# An antibody Fv against ribosomal protein uL24

An arginine on a strand of the target sits between two acidic side chains of the starting antibody, one from each chain. The target is the large ribosomal subunit protein uL24 from Roseiflexus sp., and the site also takes in a strand leucine and a cysteine-bearing loop with a second arginine.

Target sequence: MHVKTGDEVLIITGKDRGKRGKIKEARPKEQRVIVEGLNIVKRHMKPRGPTRPGGIIEMEAPIHVSNVMLICPTCGRASRTGHRFLEETDHKGRPKKVRYCKACDAVIDE

Starting Fv: VH: QVQLVQSGAEVKKPGASVKVSCKASGYTFTDYIMHWVRQAPGQGLEWMGYINSKKNVRKYNEKFKGKATMTSDTSASTAYMELSSLRSDDTAVYYCARPLRIFYNEFEYWGQGTTVTVSS VL: DIVMTQSPSTLSASVGDRVTITCKASQSVLLLVAWYQQKPGKAPKLLISDASTLQSGVPSRFSGSGSGTEFTLTISSLQPDDFATYFCQQYFIGPNTFGQGTKLEIK

Predicted complex (target, then binder):
């Protein structure tokens, strides 16, 4: 995924289009993220015993990563990302792979 | 509070250079990028580029590549913009501007402007 | 580059009037438009961010609306302090670009 937990993102589709927020949870297998305060939905929660009676609650629903753009921490632009290999290696001996901002060419992962 | 104070007006001949300064106070200088915007007489605003002093990254509007050089002195909390090979159409007011927030590009704080006049 | 086109270029109005200034983008900029007020000899002042968010200290008679390619700045009841030049700015794609400005004059 081009985004990670803690990144600031711009929403580019749906009811929150044009709004910005911080990723609080990334779900790589689903290719989705949960963004703080965005994509709020109402859910009908089933009763789960006498102490959990159910009802309608508001919660942040996952957003597919194709519907978000990274906001670069260096230039503040919503931008596409590329990848660059560093000279140093990871714990498996492979060249360390980092994201970079295509708008300003800065390394994002530090 | 946040304040951007620019150097004074300059009168230059064609072919000369000028270096405009922008001294920042009221915040941690390296936490925000500094933008430069120009306004030719009787005209609108043109974004020239920025410097991110923390990351040592610069981005210029293509129109001003080769004309403008943006630098900074973090120990003095001061950004600089140098214009080279001045021509009469470089006559304008030049502003430094700081974004509203770190991840934003709309400008809440502006310097008072530096008038650069290029005449023969 | 995204071109921001303001209309009108000049607007004559009286104190108490409702005025509307329009800014059109050459392609969608979502909500990423700001509005500035500039008085002669002064730096621009940020009024509105993200199309409609009023900045602290800006009078409530100012409002912004729009999304995508069309944006408006509205002054609900014009005051003497409001005669100035107004600029829109997009900050979504490419270099930051400004509208050419709208001069609001006393009539």
């Amino acid at each position: 995924m081009h985004v990670k937990t803690g990144d600031e993102v711009l929403i580019i589709t749906g009811k929150d289009r044009g709004k910005r927020g911080k990723i609080k949870e990334a779900r790589p297998k689903e290719q989705r993220v949960i963004v703080e305060g965005l994509n709020i939905v109402k859910r009908h929660m089933k009763p789960r015993g006498p102490t959990r009676p159910g009802g309608i609650i508001e919660m942040e629903a996952p957003i597919h990563v194709s519907n978000v753009m990274l906001i670069c921490p260096t230039c503040g632009r919503a931008s596409r990302t590329g990848h660059r290999f560093l000279e140093e290696t990871d714990h498996k001996g492979r060249p360390k792979k980092v994201r970079y901002c295509k708008a300003c060419d800065a390394v994002i992962d530090e | 509070q946040v304040q951007l104070v620019q150097s004074g007006a300059e009168v230059k001949k064609p072919g000369a250079s000028v270096k405009v300064s922008c001294k920042a106070s009221g915040y941690t200088f390296t936490d925000y990028i500094m933008h430069w915007v120009r306004q030719a007489p009787g005209q609108g605003l043109e974004w020239m580029g920025y410097i991110n002093s923390k990351k040592n990254v610069r981005k210029y509007n293509e129109k001003f590549k080769g004309k403008a050089t943006m630098t900074s002195d973090t120990s003095a909390s001061t950004a600089y913009m140098e214009l080279s090979s001045l021509r009469s159409d470089d006559t304008a007011v030049y502003y430094c501007a700081r974004p509203l927030r770190i991840f934003y590009n709309e400008f809440e704080y502006w310097g008072q402007g530096t008038t650069v006049t290029v005449s023969s | 580059d995204i071109v921001m086109t303001q209309s009108p270029s000049t607007l004559s109005a009286s104190v108490g009037d409702r005025v509307t200034i329009t800014c059109k983008a050459s392609q969608s900029v979502l909500l990423l438009v700001a509005w500035y007020q500039q008085k002669p000899g002064k730096a621009p002042k940020l009024l509105i961010s993200d199309a409609s968010t009023l900045q602290s200290g800006v009078p409530s008679r100012f409002s912004g609306s729009g999304s995508g390619t069309e944006f408006t700045l509205t002054i609900s009841s014009l005051q003497p302090d409001d005669f100035a030049t107004y600029f829109c700015q997009q900050y979504f794609i490419g270099p930051n670009t400004f509208g050419q400005g709208t001069k609001l004059e006393i009539k």

All structures and effects on binding here are computed estimates, not measurements. Binder residues carry H: for the heavy chain or L: for the light chain, and target residues have no prefix. Numbering is sequential along each chain.

## Round 1: L:Ile93Gln

L:Ile93, in CDR-L3, only grazes Arg77. Set against the target, the glutamine variant shows a predicted gain in affinity and becomes the current lead.

Glutamine also just grazes Arg77, and the backbone hydrogen bond from L:Gly94 to that arginine is lost. The contacts do not explain the gain.

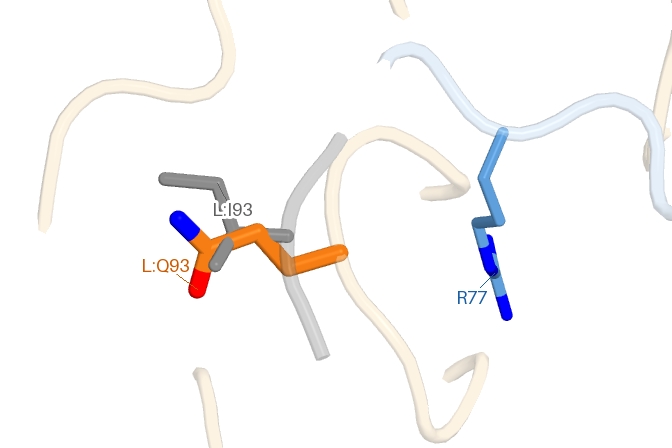
L:Ile93Gln beside Arg77, with the old side chain in gray, the new one in orange and the target in blue. Here and below, any dashes link polar atoms that lie close in one sampled model; the text goes by what most predictions agree on, which may be fewer bonds.

## Round 2: H:Glu108Ala

H:Glu108, in CDR-H3, has no stable contact with the target. After the mutation to alanine, the binder is expected to bind as before, and the lead stands.

Alanine makes no lasting contact either. Elsewhere, H:Lys55 gains contacts with Thr74 and Glu110, and H:Asn105 with Gly76, to no evident benefit.

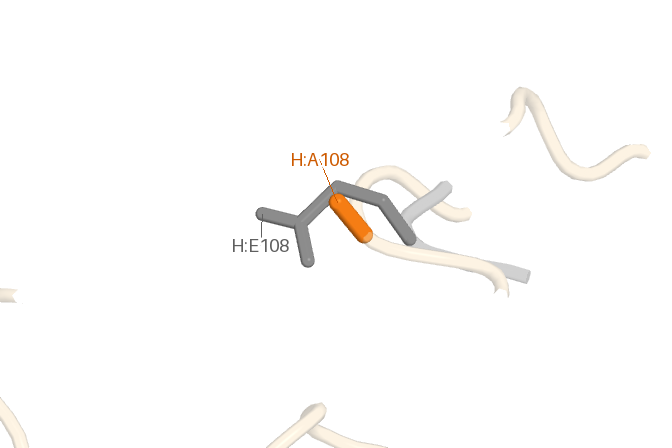
H:Glu108Ala, with no target residue near enough to draw.

## Round 3: H:Arg101Ser

H:Arg101, also in CDR-H3, holds no target residue steadily. Once it becomes serine, the modelled interaction is greatly strengthened, and the mutation is carried forward.

Serine adds no contact that would account for this. Removing a bulky positive side chain may ease repulsion from Arg20 or let the loop settle more easily.

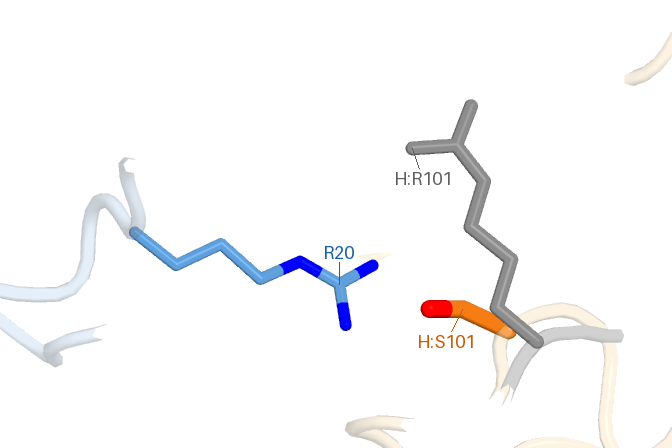
H:Arg101Ser with the target's Arg20.

## Round 4: H:Tyr104Gln

H:Tyr104, in CDR-H3, lies against Arg20. After the change to glutamine, predicted affinity is higher, and this variant becomes the current lead.

Glutamine still rests on Arg20, while the salt bridge from H:Glu106 to that arginine disappears. The ring seems unnecessary, and a slimmer polar side chain may suit this charged neighbour better.

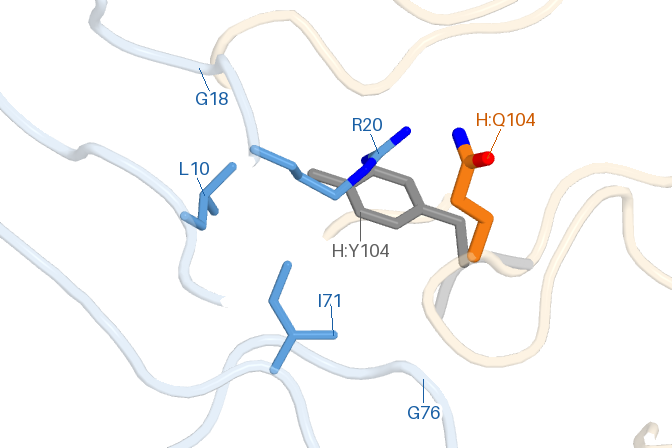
H:Tyr104Gln among Leu10, Gly18, Arg20, Ile71 and Gly76.

## Round 5: L:Leu32Tyr

L:Leu32, in CDR-L1, makes a hydrophobic contact with Leu10. With tyrosine there, predicted binding weakens sharply, so leucine stays.

The variant cannot be placed reliably on the target, which leaves its contacts unknown. Plausibly the long, rigid ring does not fit the space that leucine fills.

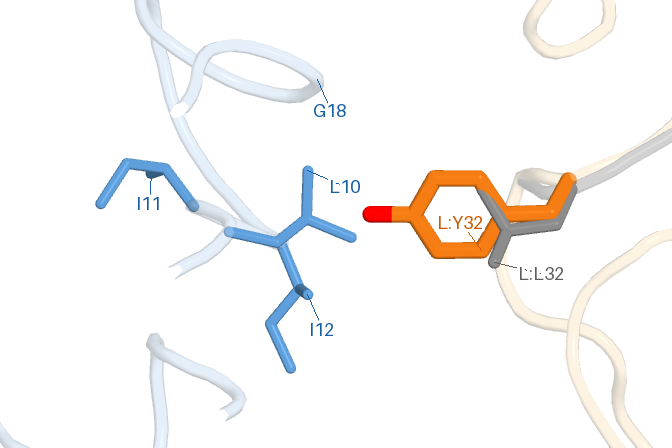
L:Leu32Tyr near Leu10, Ile11, Ile12 and Gly18, with the old binder overlaid on the new pose.

## Round 6: L:Leu30Tyr

L:Leu30, in the same loop, covers Leu10, Arg17 and Gly18. With tyrosine, the binder's computed hold on the target is essentially unchanged, and the mutation is not kept.

The ring retains those partners and reaches Ile12. Other contacts appear, including a hydrogen bond from H:Gln104 to Arg20, but L:Leu32 leaves Leu10. This position appears to have room for bulk, with gains and losses perhaps cancelling.

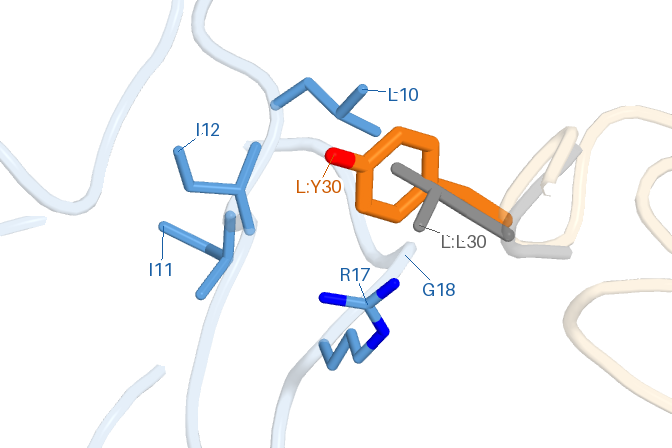
L:Leu30Tyr with Leu10, Ile11, Ile12, Arg17 and Gly18.

## Round 7: L:Tyr91Gln

L:Tyr91, in CDR-L3, hydrogen-bonds to Arg77 through its backbone. The glutamine variant shows no real change in predicted affinity, and the lead keeps tyrosine.

Glutamine only brushes Arg20, Gly76 and Arg77, while the backbones of L:Phe92, L:Gln93 and L:Gly94 take up bonds to Arg77. The H:Lys55 salt bridge to Glu110 and the H:Asn105 bond to Gly76 are lost. The loop seems to have several comparable ways of holding Arg77.

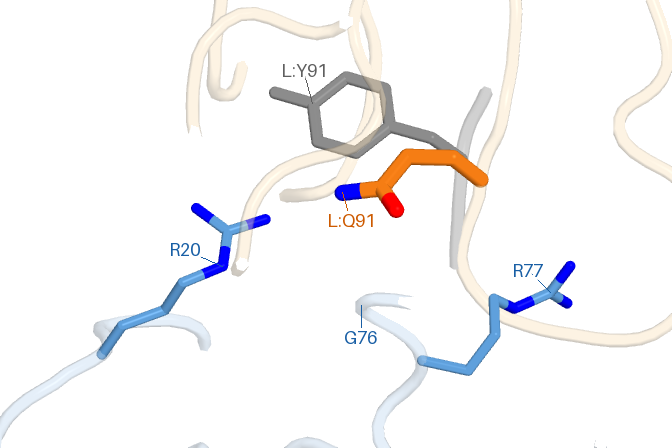
L:Tyr91Gln with Arg20, Gly76 and Arg77.

## Round 8: L:Gln93Tyr

L:Gln93 has only glancing contact with Arg77. After its replacement by tyrosine, the binder is predicted to bind about as tightly, so glutamine remains.

Tyrosine is equally peripheral. Surrounding contacts shift: H:Glu106 regains its salt bridge to Arg20, for example, as H:Lys55 loses its own to Glu110. Since glutamine and tyrosine fare alike, the earlier gain may reflect removal of the branched, nonpolar isoleucine.

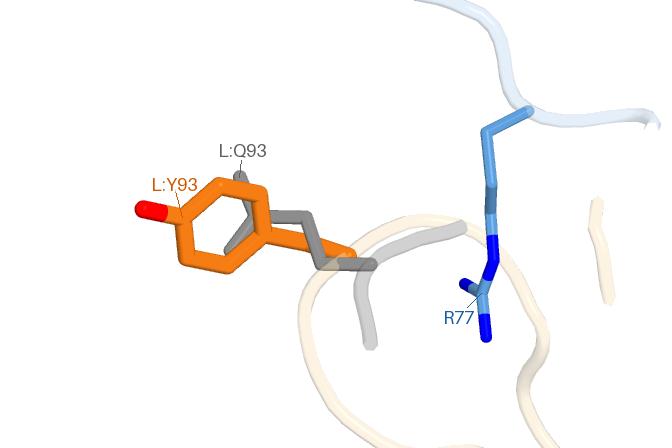
L:Gln93Tyr beside Arg77.

## Round 9: H:Asn52His

H:Asn52, in CDR-H2, sits against Thr74 and hydrogen-bonds to its backbone. Once histidine is introduced, the modelled interaction stays about as strong as in the current lead, which is retained.

Histidine keeps the packing but not the bond. H:Lys55 gains a hydrogen bond to Thr74, possibly compensating, and H:Val57 moves from Thr74 to Cys104.

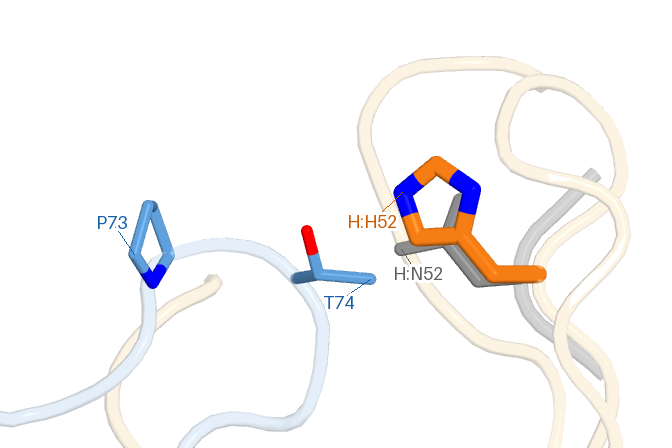
H:Asn52His with Pro73 and Thr74.

## Round 10: L:Asn96Asp

L:Asn96, in CDR-L3, hydrogen-bonds to Arg77. After the swap to aspartate, computed affinity is about the same, and asparagine stays.

Aspartate forms a salt bridge with Arg77, but H:Lys55 loses its links to Val107 and Glu110, and H:Val57 leaves Thr74. Those losses, or the cost of stripping water from a charge, may offset the new pair.

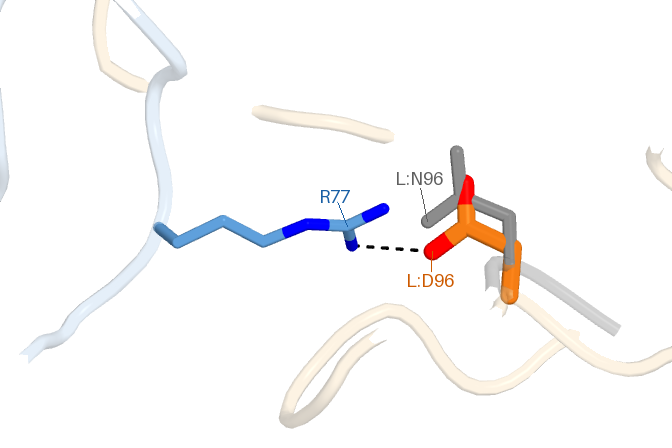
L:Asn96Asp beside Arg77.

## Round 11: L:Phe92Asp

L:Phe92, in CDR-L3, leans on Leu10. With aspartate in its place, predicted binding weakens greatly, and the mutation is dropped.

Aspartate merely skims Arg77, and L:Leu32 also loses Leu10. New CDR-H3 contacts with Pro73, Arg77 and Arg20 do not make up the difference. The likely cause is a small charged group breaking up the hydrophobic cover over Leu10.

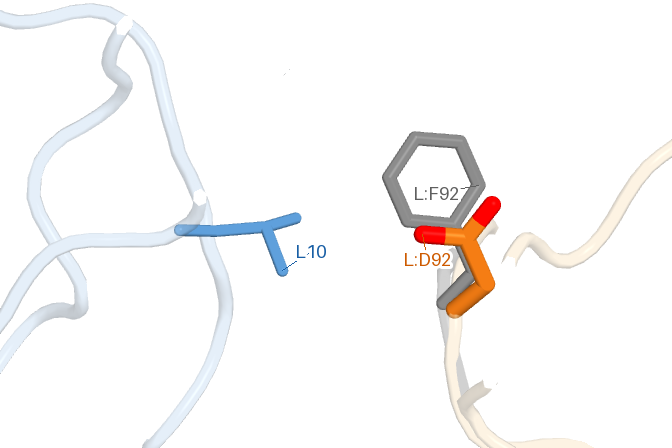
L:Phe92Asp with Leu10.

## Round 12: H:Lys59Tyr

H:Lys59, in CDR-H2, hydrogen-bonds to the backbone of Ala103. With tyrosine, the modelled hold on the target loosens markedly, so lysine is retained.

Tyrosine scarcely reaches Ala103, and H:Lys55 loses its bond to the Val107 backbone. Contacts also rearrange in CDR-L3. A flexible amine probably reaches this target loop in a way that a rigid ring cannot.

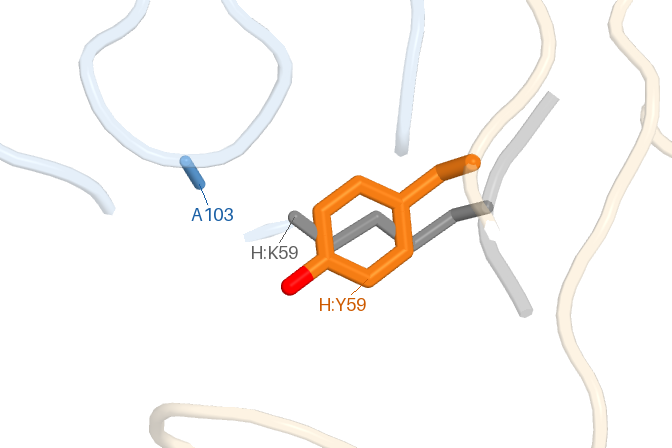
H:Lys59Tyr beside Ala103.

## Round 13: H:Glu106Asn

H:Glu106, in CDR-H3, initially paired with Arg20 but has no persistent contact in the current lead. The asparagine variant shows a slight predicted gain in affinity and is carried forward.

Asparagine has no steady partner either, so the contacts offer no explanation. Shedding an unpaired charge near the interface may help a little.

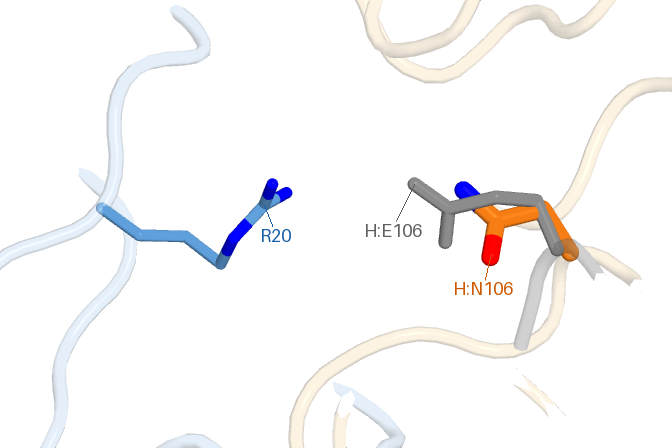
H:Glu106Asn with Arg20.

## Round 14: H:Asn52His

In the lead that now carries H:Glu106Asn, H:Asn52 still touches Thr74 and bonds to its backbone. After the mutation to histidine, the binder is expected to bind much as before, and the lead stands.

As in round 9, the backbone bond goes, H:Lys55 bonds to Thr74 and H:Val57 shifts to Cys104. H:Ile102 also meets Pro73, while L:Ser28 loses its bond to Arg17. The exchange again looks even.

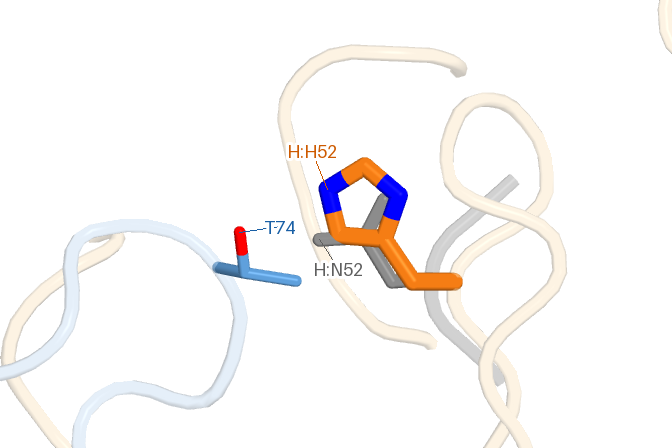
H:Asn52His beside Thr74.

## Round 15: L:Gly94Asp

In the current lead, the backbone of L:Gly94 in CDR-L3 hydrogen-bonds to Arg77. Once aspartate is placed there, the predicted strength of the interaction is roughly preserved, and glycine stays.

Aspartate makes a salt bridge with Arg77, and L:Ser28 loses its bond to Arg17. As in round 10, adding a charge seems to offer little to an arginine that already has hydrogen bonds.

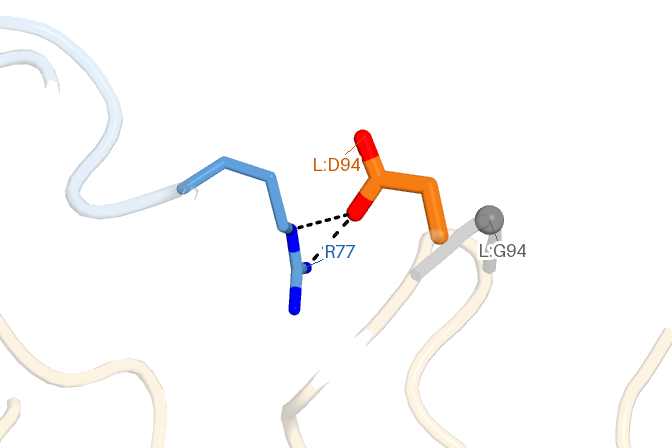
L:Gly94Asp beside Arg77.

## The resulting design

The best design is H:Arg101Ser + H:Tyr104Gln + H:Glu106Asn + L:Ile93Gln. It is predicted to bind far better than the start, and its interface is modelled with confidence.

Final Fv: VH: QVQLVQSGAEVKKPGASVKVSCKASGYTFTDYIMHWVRQAPGQGLEWMGYINSKKNVRKYNEKFKGKATMTSDTSASTAYMELSSLRSDDTAVYYCARPLSIFQNNFEYWGQGTTVTVSS VL: DIVMTQSPSTLSASVGDRVTITCKASQSVLLLVAWYQQKPGKAPKLLISDASTLQSGVPSRFSGSGSGTEFTLTISSLQPDDFATYFCQQYFQGPNTFGQGTKLEIK

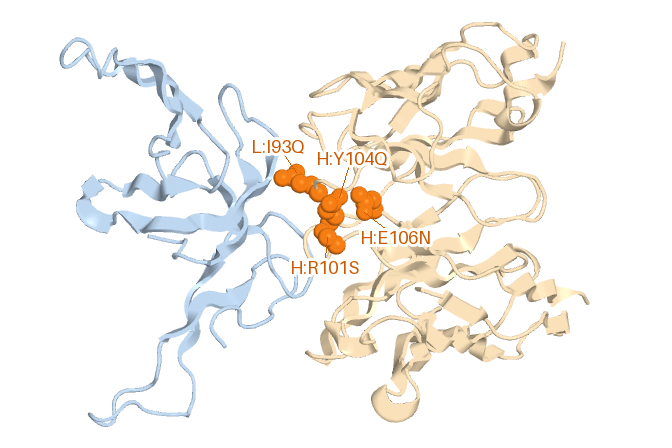
The whole final complex, with the target pale blue, the binder pale orange and the side chains that differ from the start as orange spheres.

## What this target wants

The predictions favor hydrophobic cover over Leu10 from L:Leu30, L:Leu32 and L:Phe92, and a lysine at H:59 to reach the Ala103 backbone. Tyrosine is tolerated at L:30.

Around Arg20, they favor neutral polar side chains in CDR-H3: serine at H:101 above all, glutamine at H:104 and, marginally, asparagine at H:106. L:Asp50 supplies the salt bridge to Arg20, while H:Ile33, H:Tyr50, H:Lys55, H:Val57, H:Phe103 and H:Asn105 hold the loop from Pro73 to Gly76. These supporting residues are never mutated, so their roles rest on modelled contacts alone.

Arg77 appears well served by L:Asn96 and the CDR-L3 backbone, with glutamine or tyrosine preferred to isoleucine at L:93. Extra salt bridges to it bring no predicted gain. The changes the predictions most strongly disfavor are tyrosine at L:32 or H:59 and aspartate at L:92.